# Designing a nanobody against an ArsR family regulator

The target is an ArsR family transcriptional regulator from the DPANN group, possibly a single domain of the protein. The site combines a helical stretch near the start of the chain with the tail at its end.

Target sequence: MNDELRIFLARSKLRIKVLQELDEKPQIASFLAKKIKKHREVVSRIFLDLQKRTLAICTNPKAPSFRHYKITDKGKITLKELRDLEF

Starting nanobody: QVQLVESGGGLVQAGGSLRLSCAASGRTDDIFVDGWFRQAPGKEREFVAAIAWLGDKTYYADSVKGRFTISRDNAKNTVYLQMNSLKPEDTAVYYCAAAGTLLATPSASSFDYWGQGTQVTVSS

In silico complex, binder last:
């Protein structure tokens, strides 16, 4: 895991939580936002930020709404590395 | 923003046990790693144990492995250090500490918030 990913994730419990939720199953921003009691716009921005870093991908990018995001293999490896950080 | 208060220190005979507590208040969501450090007279503050918010992974200095256990009660925002098989060389002021990132290291400079310390004295 590179230094930019470490900074992006290591100081945000919300970003880590969203990535963990994507590891359980594909997600829609509005449904996940309701589940974790956050604004939809915040979760949607995190999805886009995760996708920019190739940690998540939208499976229906042409849809006008209800875009589905899933975790990538890089996203799964990143979560494992966060749990295994050398202290 | 974050306040830490230790308790549970005292005088104990070698081979005995103590449990230290560290109660956190304020912006406790900012805490990613909780830790214990100690400082004996004339020595530098040294790392003892840590517990990370993610996965509750625990870390120990080699000198305390198998004898000390760090744990966390999220409902009470309290971290504990169970100290068993205490030795005279464990005599020190014990400080609880907290870091605002998962990237903390076993160095005091990585920790952002500190308690006032509690004295532990182990007599032979």
């Amino acid at each position: 895991m590179n230094d930019e990913l470490r900074i992006f994730l290591a100081r945000s419990k919300l970003r880590i939580k969203v990535l963990q939720e994507l590891d359980e199953k594909p997600q829609i921003a509005s449904f996940l936002a309701k589940k974790i009691k956050k604004h939809r716009e915040v979760v949607s921005r995190i999805f886009l930020d995760l996708q920019k870093r190739t940690l998540a991908i939208c499976t229906n990018p042409k849809a006008p709404s209800f875009r589905h995001y899933k975790i990538t293999d890089k996203g799964k490896i990143t979560l494992k590395e966060l749990r295994d950080l050398e202290f | 923003q974050v306040q830490l208060v230790e308790s549970g220190g005292g005088l104990v005979q070698a081979g005995g046990s103590l449990r230290l507590s560290c109660a956190a208040s304020g912006r406790t969501d900012d805490i990613f790693v909780d830790g214990w450090f100690r400082q004996a007279p004339g020595k530098e503050r040294e790392f003892v144990a840590a517990i990370a918010w993610l996965g509750d992974k625990t870390y120990y200095a080699d000198s305390v492995k198998g004898r000390f256990t760090i744990s966390r009660d999220n409902a009470k925002n309290t971290v504990y250090l169970q100290m068993n098989s205490l030795k005279p060389e464990d005599t020190a002021v014990y400080y609880c500490a907290a870091a605002g990132t998962l990237l903390a290291t076993p160095s005091a400079s990585s920790f952002d918030y500190w308690g006032q310390g509690t004295q532990v004295t182990v007599s032979s």

Every structure and binding effect described here is computed, not measured. Numbering is sequential along each chain, not by an antibody scheme.

At the start, the binder's CDR1 hydrogen bonds to target K13, CDR2 covers target I16 and the tail, and CDR3 lies against target R6, A10 and R11. Several binder side chains surround the target's terminal F87. Each variant is built on and compared with the baseline, the best design so far.

## 1. Positions 100, 102 and 103

Do G to E at position 100, L to D at 102 and G in place of L at 103 make the binder stick better?

No, predicted binding is far worse, with no reliable pose. In the baseline, binder G100 grazes target R11, L102 packs on target A10 and shares a backbone hydrogen bond with it, and L103 rests on target R6 and A10. Losing both leucines probably strips away useful nonpolar cover.

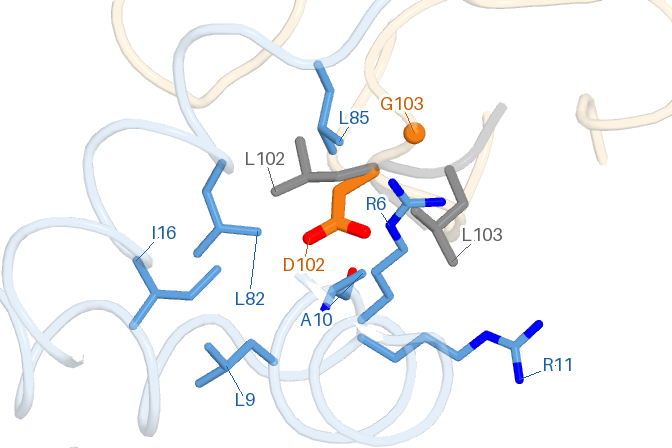
L to D at 102 and L to G at 103, laid onto the baseline pose near target R6, A10 and R11, with old side chains gray, new ones orange and target residues blue. Dashes in these pictures mark polar contacts in a single prediction; the text goes by what most predictions agree on, which may be fewer bonds.

## 2. Positions 52 and 104

How does binding shift with A to R at position 52 and A to T at 104?

The prediction shifts upward, and this variant becomes the baseline. Binder A52 has no steady contact, whereas R52 hydrogen bonds to the backbone of target L85 and E86 and packs on L85. Arginine's reach and hydrogen bond donors suit exposed backbone carbonyls. T104 also turns a glancing contact with target F87 into packing, so either substitution may contribute.

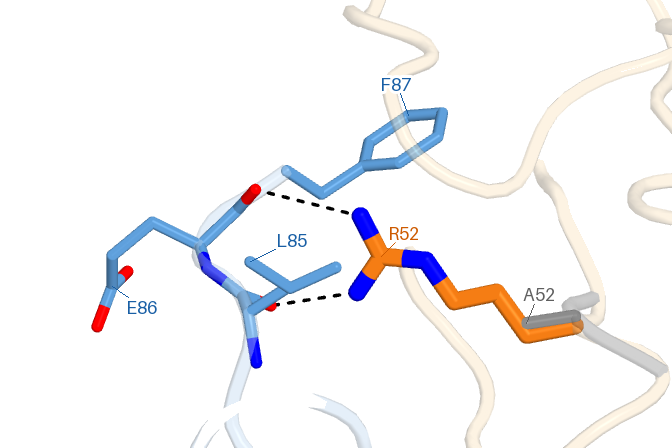
A to R at 52, with target L85, E86 and F87.

## 3. Positions 32, 53 and 104

Is binding affected by F to L at position 32, W to A at 53 and T to L at 104?

It seems so: predicted binding weakens sharply, and the pose becomes uncertain. Baseline F32 covers target A10 through K13, W53 covers target K13 and I16, and T104 meets target F87. Removing two aromatic rings plausibly leaves the helical patch underfilled.

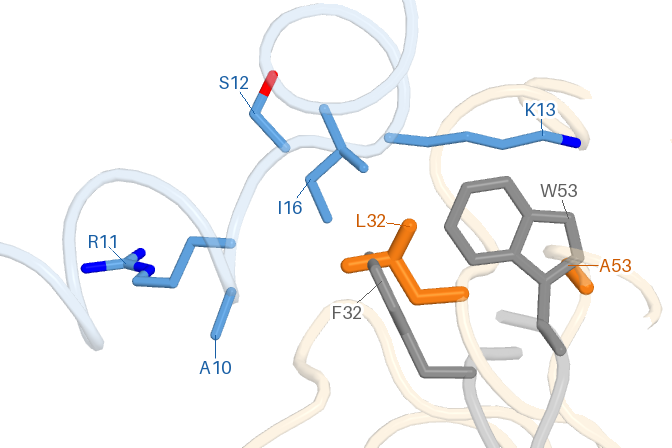
F to L at 32 and W to A at 53, with target A10, R11, K13 and I16.

## 4. Positions 100 and 106

Do G to L at position 100 and P to R at 106 strengthen binding?

No, predicted binding stays roughly level, and the baseline stands. Binder L100, like glycine, only brushes target R11. R106 keeps proline's packing on target F87 and adds a hydrogen bond to its backbone. Binder V33 and R52 gain contact with F87, and binder K57 forms a salt bridge with target D84, while binder T101 leaves target R11. The added contacts bring no net benefit.

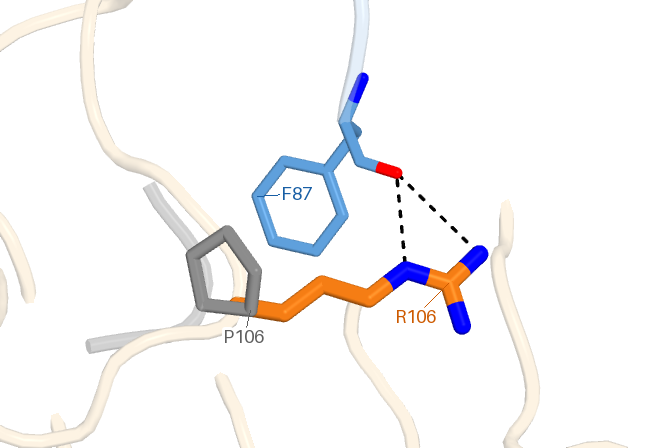
P to R at 106, with target F87.

## 5. Positions 29, 31 and 111

Which way does binding move with D to L at position 29, I to L at 31 and F to L at 111?

It moves steeply downward in the prediction, with no dependable pose. Binder D29 and I31 hydrogen bond to target K13 through their backbones, which leucine could also do. Altered loop shape, or losing the ring of binder F111 against target F87, may be responsible.

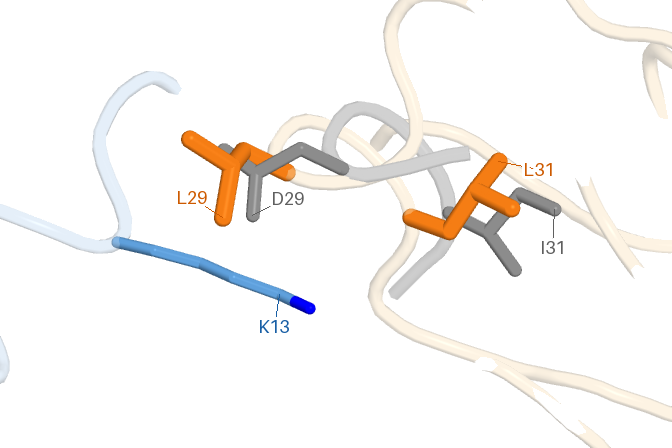
D to L at 29 and I to L at 31, with target K13.

## 6. Positions 29 and 50

Do D to P at position 29 and A to F at 50 affect binding?

They appear to: modelled binding is much weaker, and placement is unreliable. Proline restricts the backbone where binder D29 bonds to target K13. Binder A50 already packs on target F87, so a phenyl ring may crowd it.

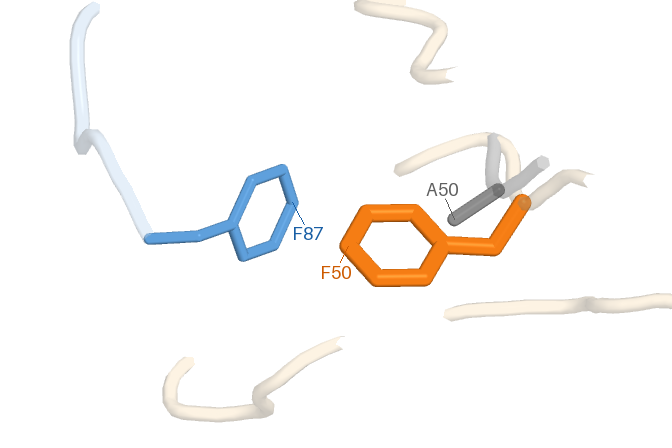
A to F at 50, with target F87.

## 7. Positions 52, 104 and 105

Does the binder hold better with R to V at position 52, T to A at 104 and T to G at 105?

No, it is predicted to bind far worse, without a settled pose. Valine cannot make binder R52's hydrogen bonds to target L85 and E86, and the other substitutions shrink side chains beside target F87. The starting design has a pose with alanine at both 52 and 104, so lost contacts there seem only part of the explanation.

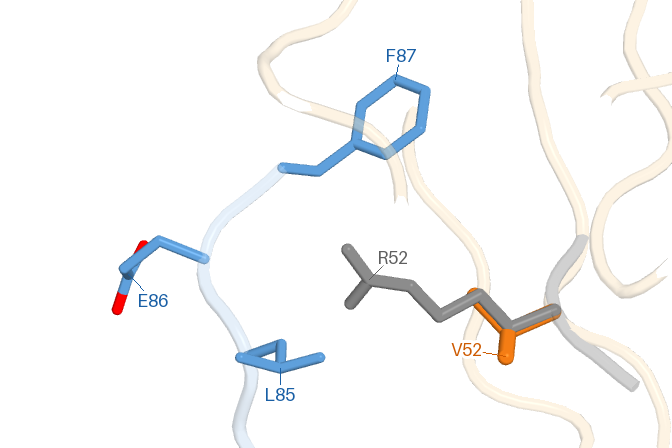
R to V at 52, laid onto the baseline pose by target L85, E86 and F87.

## 8. Positions 31, 101 and 111

What shift follows I to G at position 31, T to S at 101 and F to I at 111?

The computed shift is strongly downward, and the pose is unresolved. Glycine may loosen the binder backbone that bonds to target K13. The smaller residues at 101 and 111 offer less surface where the baseline packs on target R11 and F87, respectively.

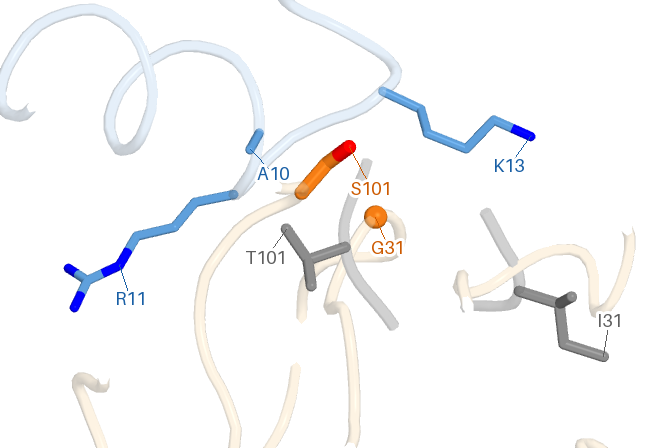
I to G at 31 and T to S at 101, with target A10, R11 and K13.

## 9. Positions 32, 104 and 105

Do F to H at position 32, T to D at 104 and T to G at 105 alter binding?

Apparently so: predicted binding falls a long way, with no trustworthy pose. Histidine puts a more polar ring where binder F32 covers target A10 through K13. Aspartate brings charge where binder T104 packs on target F87, and glycine may slacken that loop. Their effects cannot be separated here.

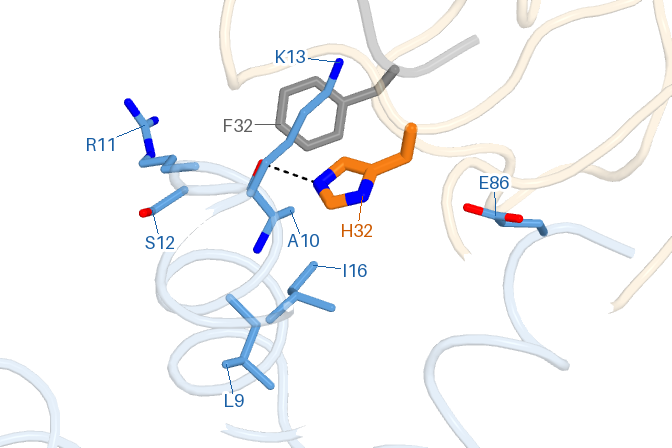
F to H at 32, with target A10, R11, S12 and K13.

## 10. Positions 103 and 105

Do L to D at position 103 and T to I at 105 improve binding?

No, the prediction is far worse and gives no firm pose. Baseline L103 packs on target R6, A10 and L85, while T105 only skims target F87. A carboxylate probably suits that largely nonpolar contact poorly, although the isoleucine may also matter.

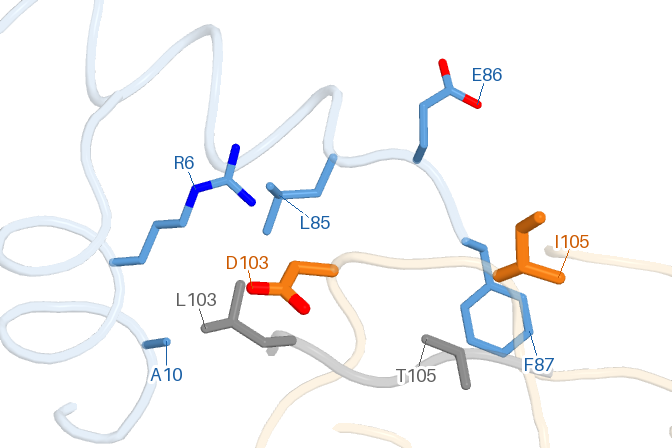
L to D at 103 and T to I at 105, laid onto the baseline pose by target R6, A10, L85 and F87.

## 11. Positions 34, 59 and 100

How does binding respond to D to N at position 34, Y to S at 59 and G to L at 100?

Predicted binding rises, making this the baseline. Binder S59 still packs on target F87 but gives up tyrosine's hydrogen bond to the backbone of target L85. Position 34 has no steady contact either way, and L100 only grazes target A10 and R11.

Other binder residues readjust: F32 trades target R11 and S12 for I16, W53 reaches target K17, and R52 gains target F87 as F47 loses it. The benefit may come from this reseating, but no single substitution can be credited.

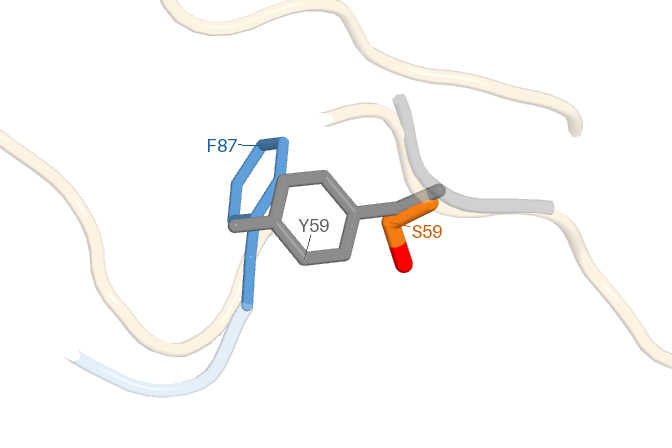
Y to S at 59 by target F87, with the old binder laid onto the new pose.

## 12. Positions 29, 32 and 108

Is binding changed by D to A at position 29, F to H at 32 and A to P at 108?

It seems to be: predicted binding weakens, and the baseline stays. Binder A29 keeps the backbone hydrogen bond to target K13. H32 packs on K13 and bonds to its backbone, but loses phenylalanine's packing on target A10 and I16. Position 108 has no steady contact before or after.

Despite gains elsewhere, binder R52, K57 and P106 lose contacts with target E86, D84 and F87, respectively, suggesting a looser hold on the tail.

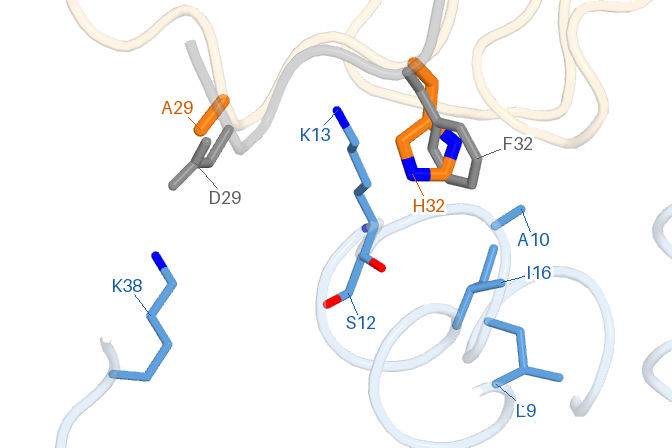
D to A at 29 and F to H at 32, with target A10, K13 and I16.

## 13. Positions 29, 32 and 110

Does the binder stick better with D to A at position 29, F to H at 32 and S to R at 110?

Yes, predicted binding improves, and this becomes the baseline. Binder A29 again preserves the backbone bond to target K13, while H32 only brushes target K13 and I16. Position 110 makes no steady contact as serine or arginine, so the contacts do not explain the gain. This variant differs from the previous one only at 108 and 110, which points to an indirect effect of CDR3.

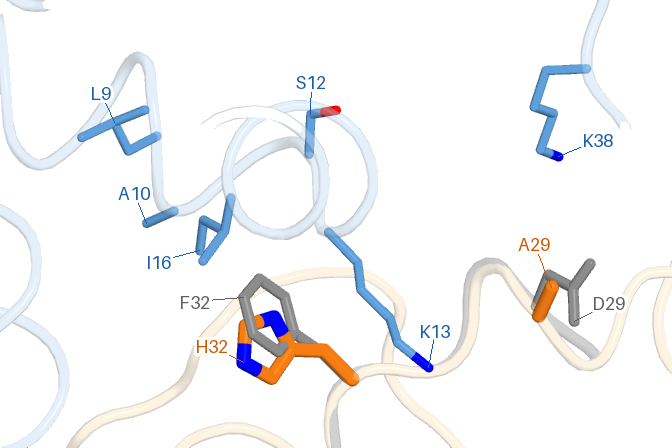
D to A at 29 and F to H at 32, near target K13 and I16.

## 14. Positions 30, 53 and 59

Where does binding go with D to S at position 30, W to F at 53 and S to A at 59?

It goes far down in the model, with no convincing pose. Binder W53 now spans target K13, I16, K17 and Q20, a patch phenylalanine may be too small to cover. The variant also removes a negative charge near target K13 and K38 and a hydroxyl beside target F87.

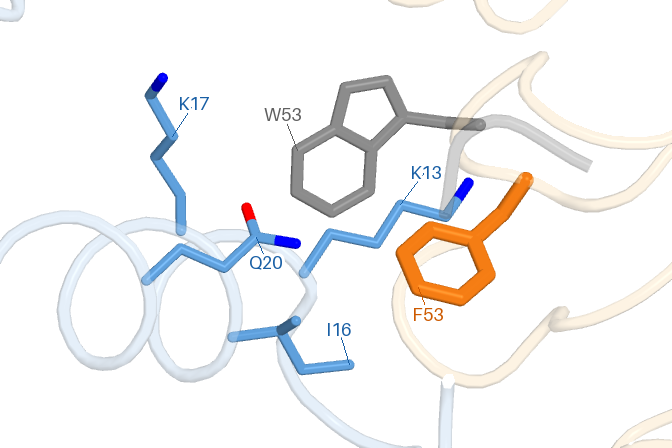
W to F at 53, with target K13, I16, K17 and Q20.

## 15. Positions 50, 52 and 103

Do A to P at position 50, R to Y at 52 and L to H at 103 influence binding?

They seem to: computed binding drops sharply, leaving the pose in doubt. Proline may distort the binder strand against target F87, and tyrosine is unlikely to reproduce R52's bonds to target L85 and E86. Baseline L103 has only slight contact with F87.

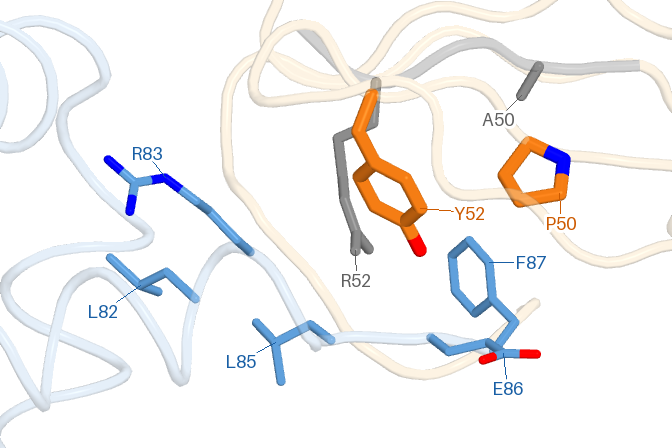
A to P at 50 and R to Y at 52, with target L85, E86 and F87.

## 16. Positions 30 and 52

Do D to Y at position 30 and R to D at 52 tighten binding?

No, predicted binding is much worse, with no credible pose. Aspartate replaces binder R52's donors with a negative charge, a likely mismatch for the backbone of target L85 and E86. Tyrosine adds bulk where binder D30 lightly touches target K13 and K38.

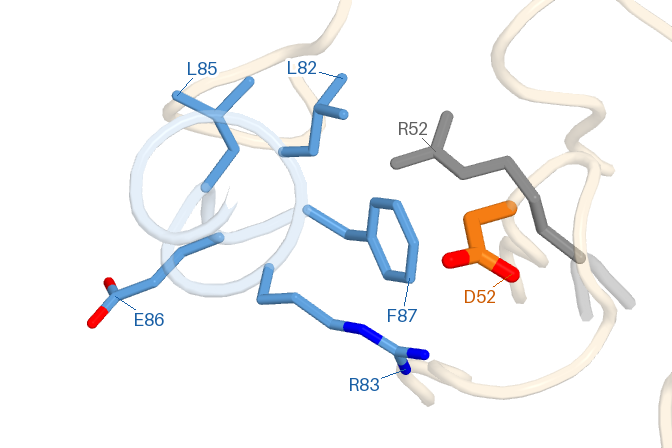
R to D at 52, with target L85, E86 and F87.

## 17. Positions 53 and 103

How does binding shift with W to D at position 53 and L to I at 103?

The prediction shifts far downward, although a pose remains. Binder D53 forms a salt bridge with target K13, replacing tryptophan's packing on target K13, I16, K17 and Q20. I103 grazes target F87 as leucine does, and binder V33 gains packing there. An exposed charge pair seemingly cannot replace the broad ring.

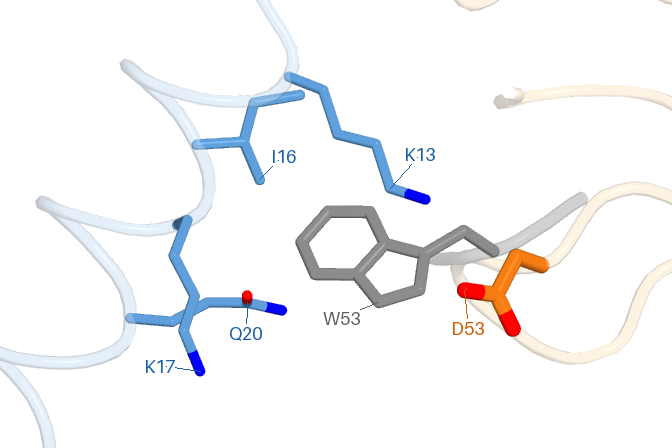
W to D at 53, with target K13, I16, K17 and Q20.

## 18. Positions 32, 52 and 59

Is binding sensitive to H to W at position 32, R to Y at 52 and S to W at 59?

It appears so: modelled binding weakens greatly, and no clear pose emerges. Large rings replace binder H32 near target K13 and I16, and binder S59 against target F87. Crowding is plausible, as is a cost from losing R52's hydrogen bonds to the target's tail.

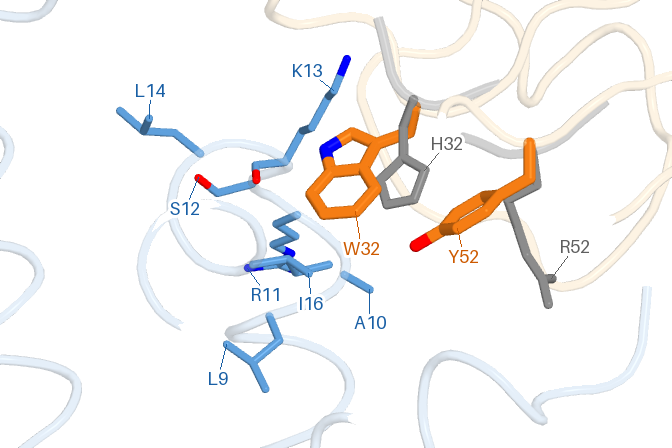
H to W at 32 and R to Y at 52, laid onto the baseline pose, with target A10, K13 and I16 drawn.

## 19. Positions 52, 54 and 101

Do R to M at position 52, L to V at 54 and T to N at 101 help the binder hold on?

No, predicted binding is far worse, and the pose is uncertain. Methionine is long but lacks binder R52's donors for target L85 and E86. Valine shortens binder L54's reach toward target I16, L82 and R83, and asparagine is more polar than binder T101, which packs on target A10.

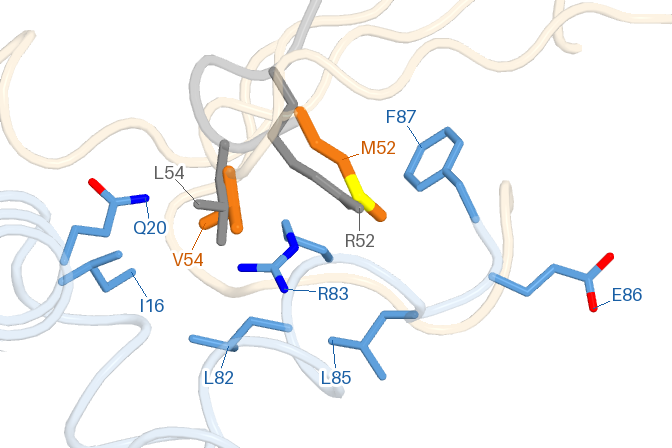
R to M at 52 and L to V at 54, with target I16, L82, R83, L85 and E86.

## What this target wants

The best design is variant 13, which has a confidently modelled interface and is predicted to bind far better than the start.

Final nanobody: QVQLVESGGGLVQAGGSLRLSCAASGRTADIHVNGWFRQAPGKEREFVAAIRWLGDKTSYADSVKGRFTISRDNAKNTVYLQMNSLKPEDTAVYYCAAALTLLTTPSASRFDYWGQGTQVTVSS

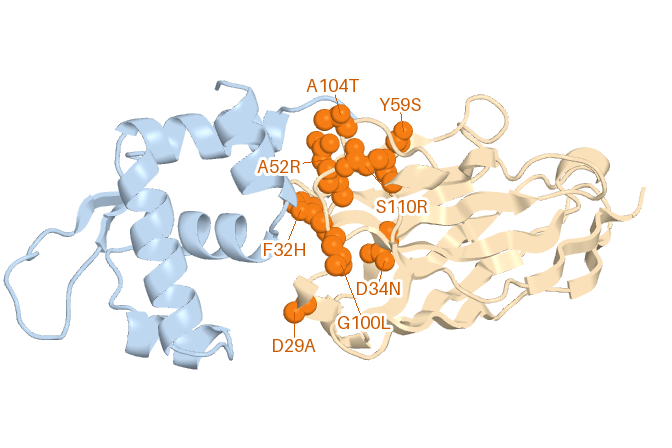
The whole final complex, with the target pale blue, the binder pale orange and side chains that differ from the start as orange spheres.

On the helical patch, the predictions favor broad packing. Binder W53 covers target K13, I16, K17 and Q20, and L54 bridges target I16, L82 and R83. Binder T101 and L102 lie on target A10. Backbone hydrogen bonds from binder positions 29 and 31 to target K13, and from 102 to A10, probably make loop shape important.

At the tail, they favor a long hydrogen bond donor, binder R52, facing the backbone of target L85 and E86. Compact binder residues A50, S59 and P106 fit around target F87, with K57 against D84 and F87, and T104 on L85.

The predictions argue against shrinking binder W53, replacing R52, adding a large ring at 50, or putting aspartate at 102 to 104. Each warning rests on variants with several substitutions, so individual effects remain inferences. An extra hydrogen bond or salt bridge does not by itself ensure better predicted binding.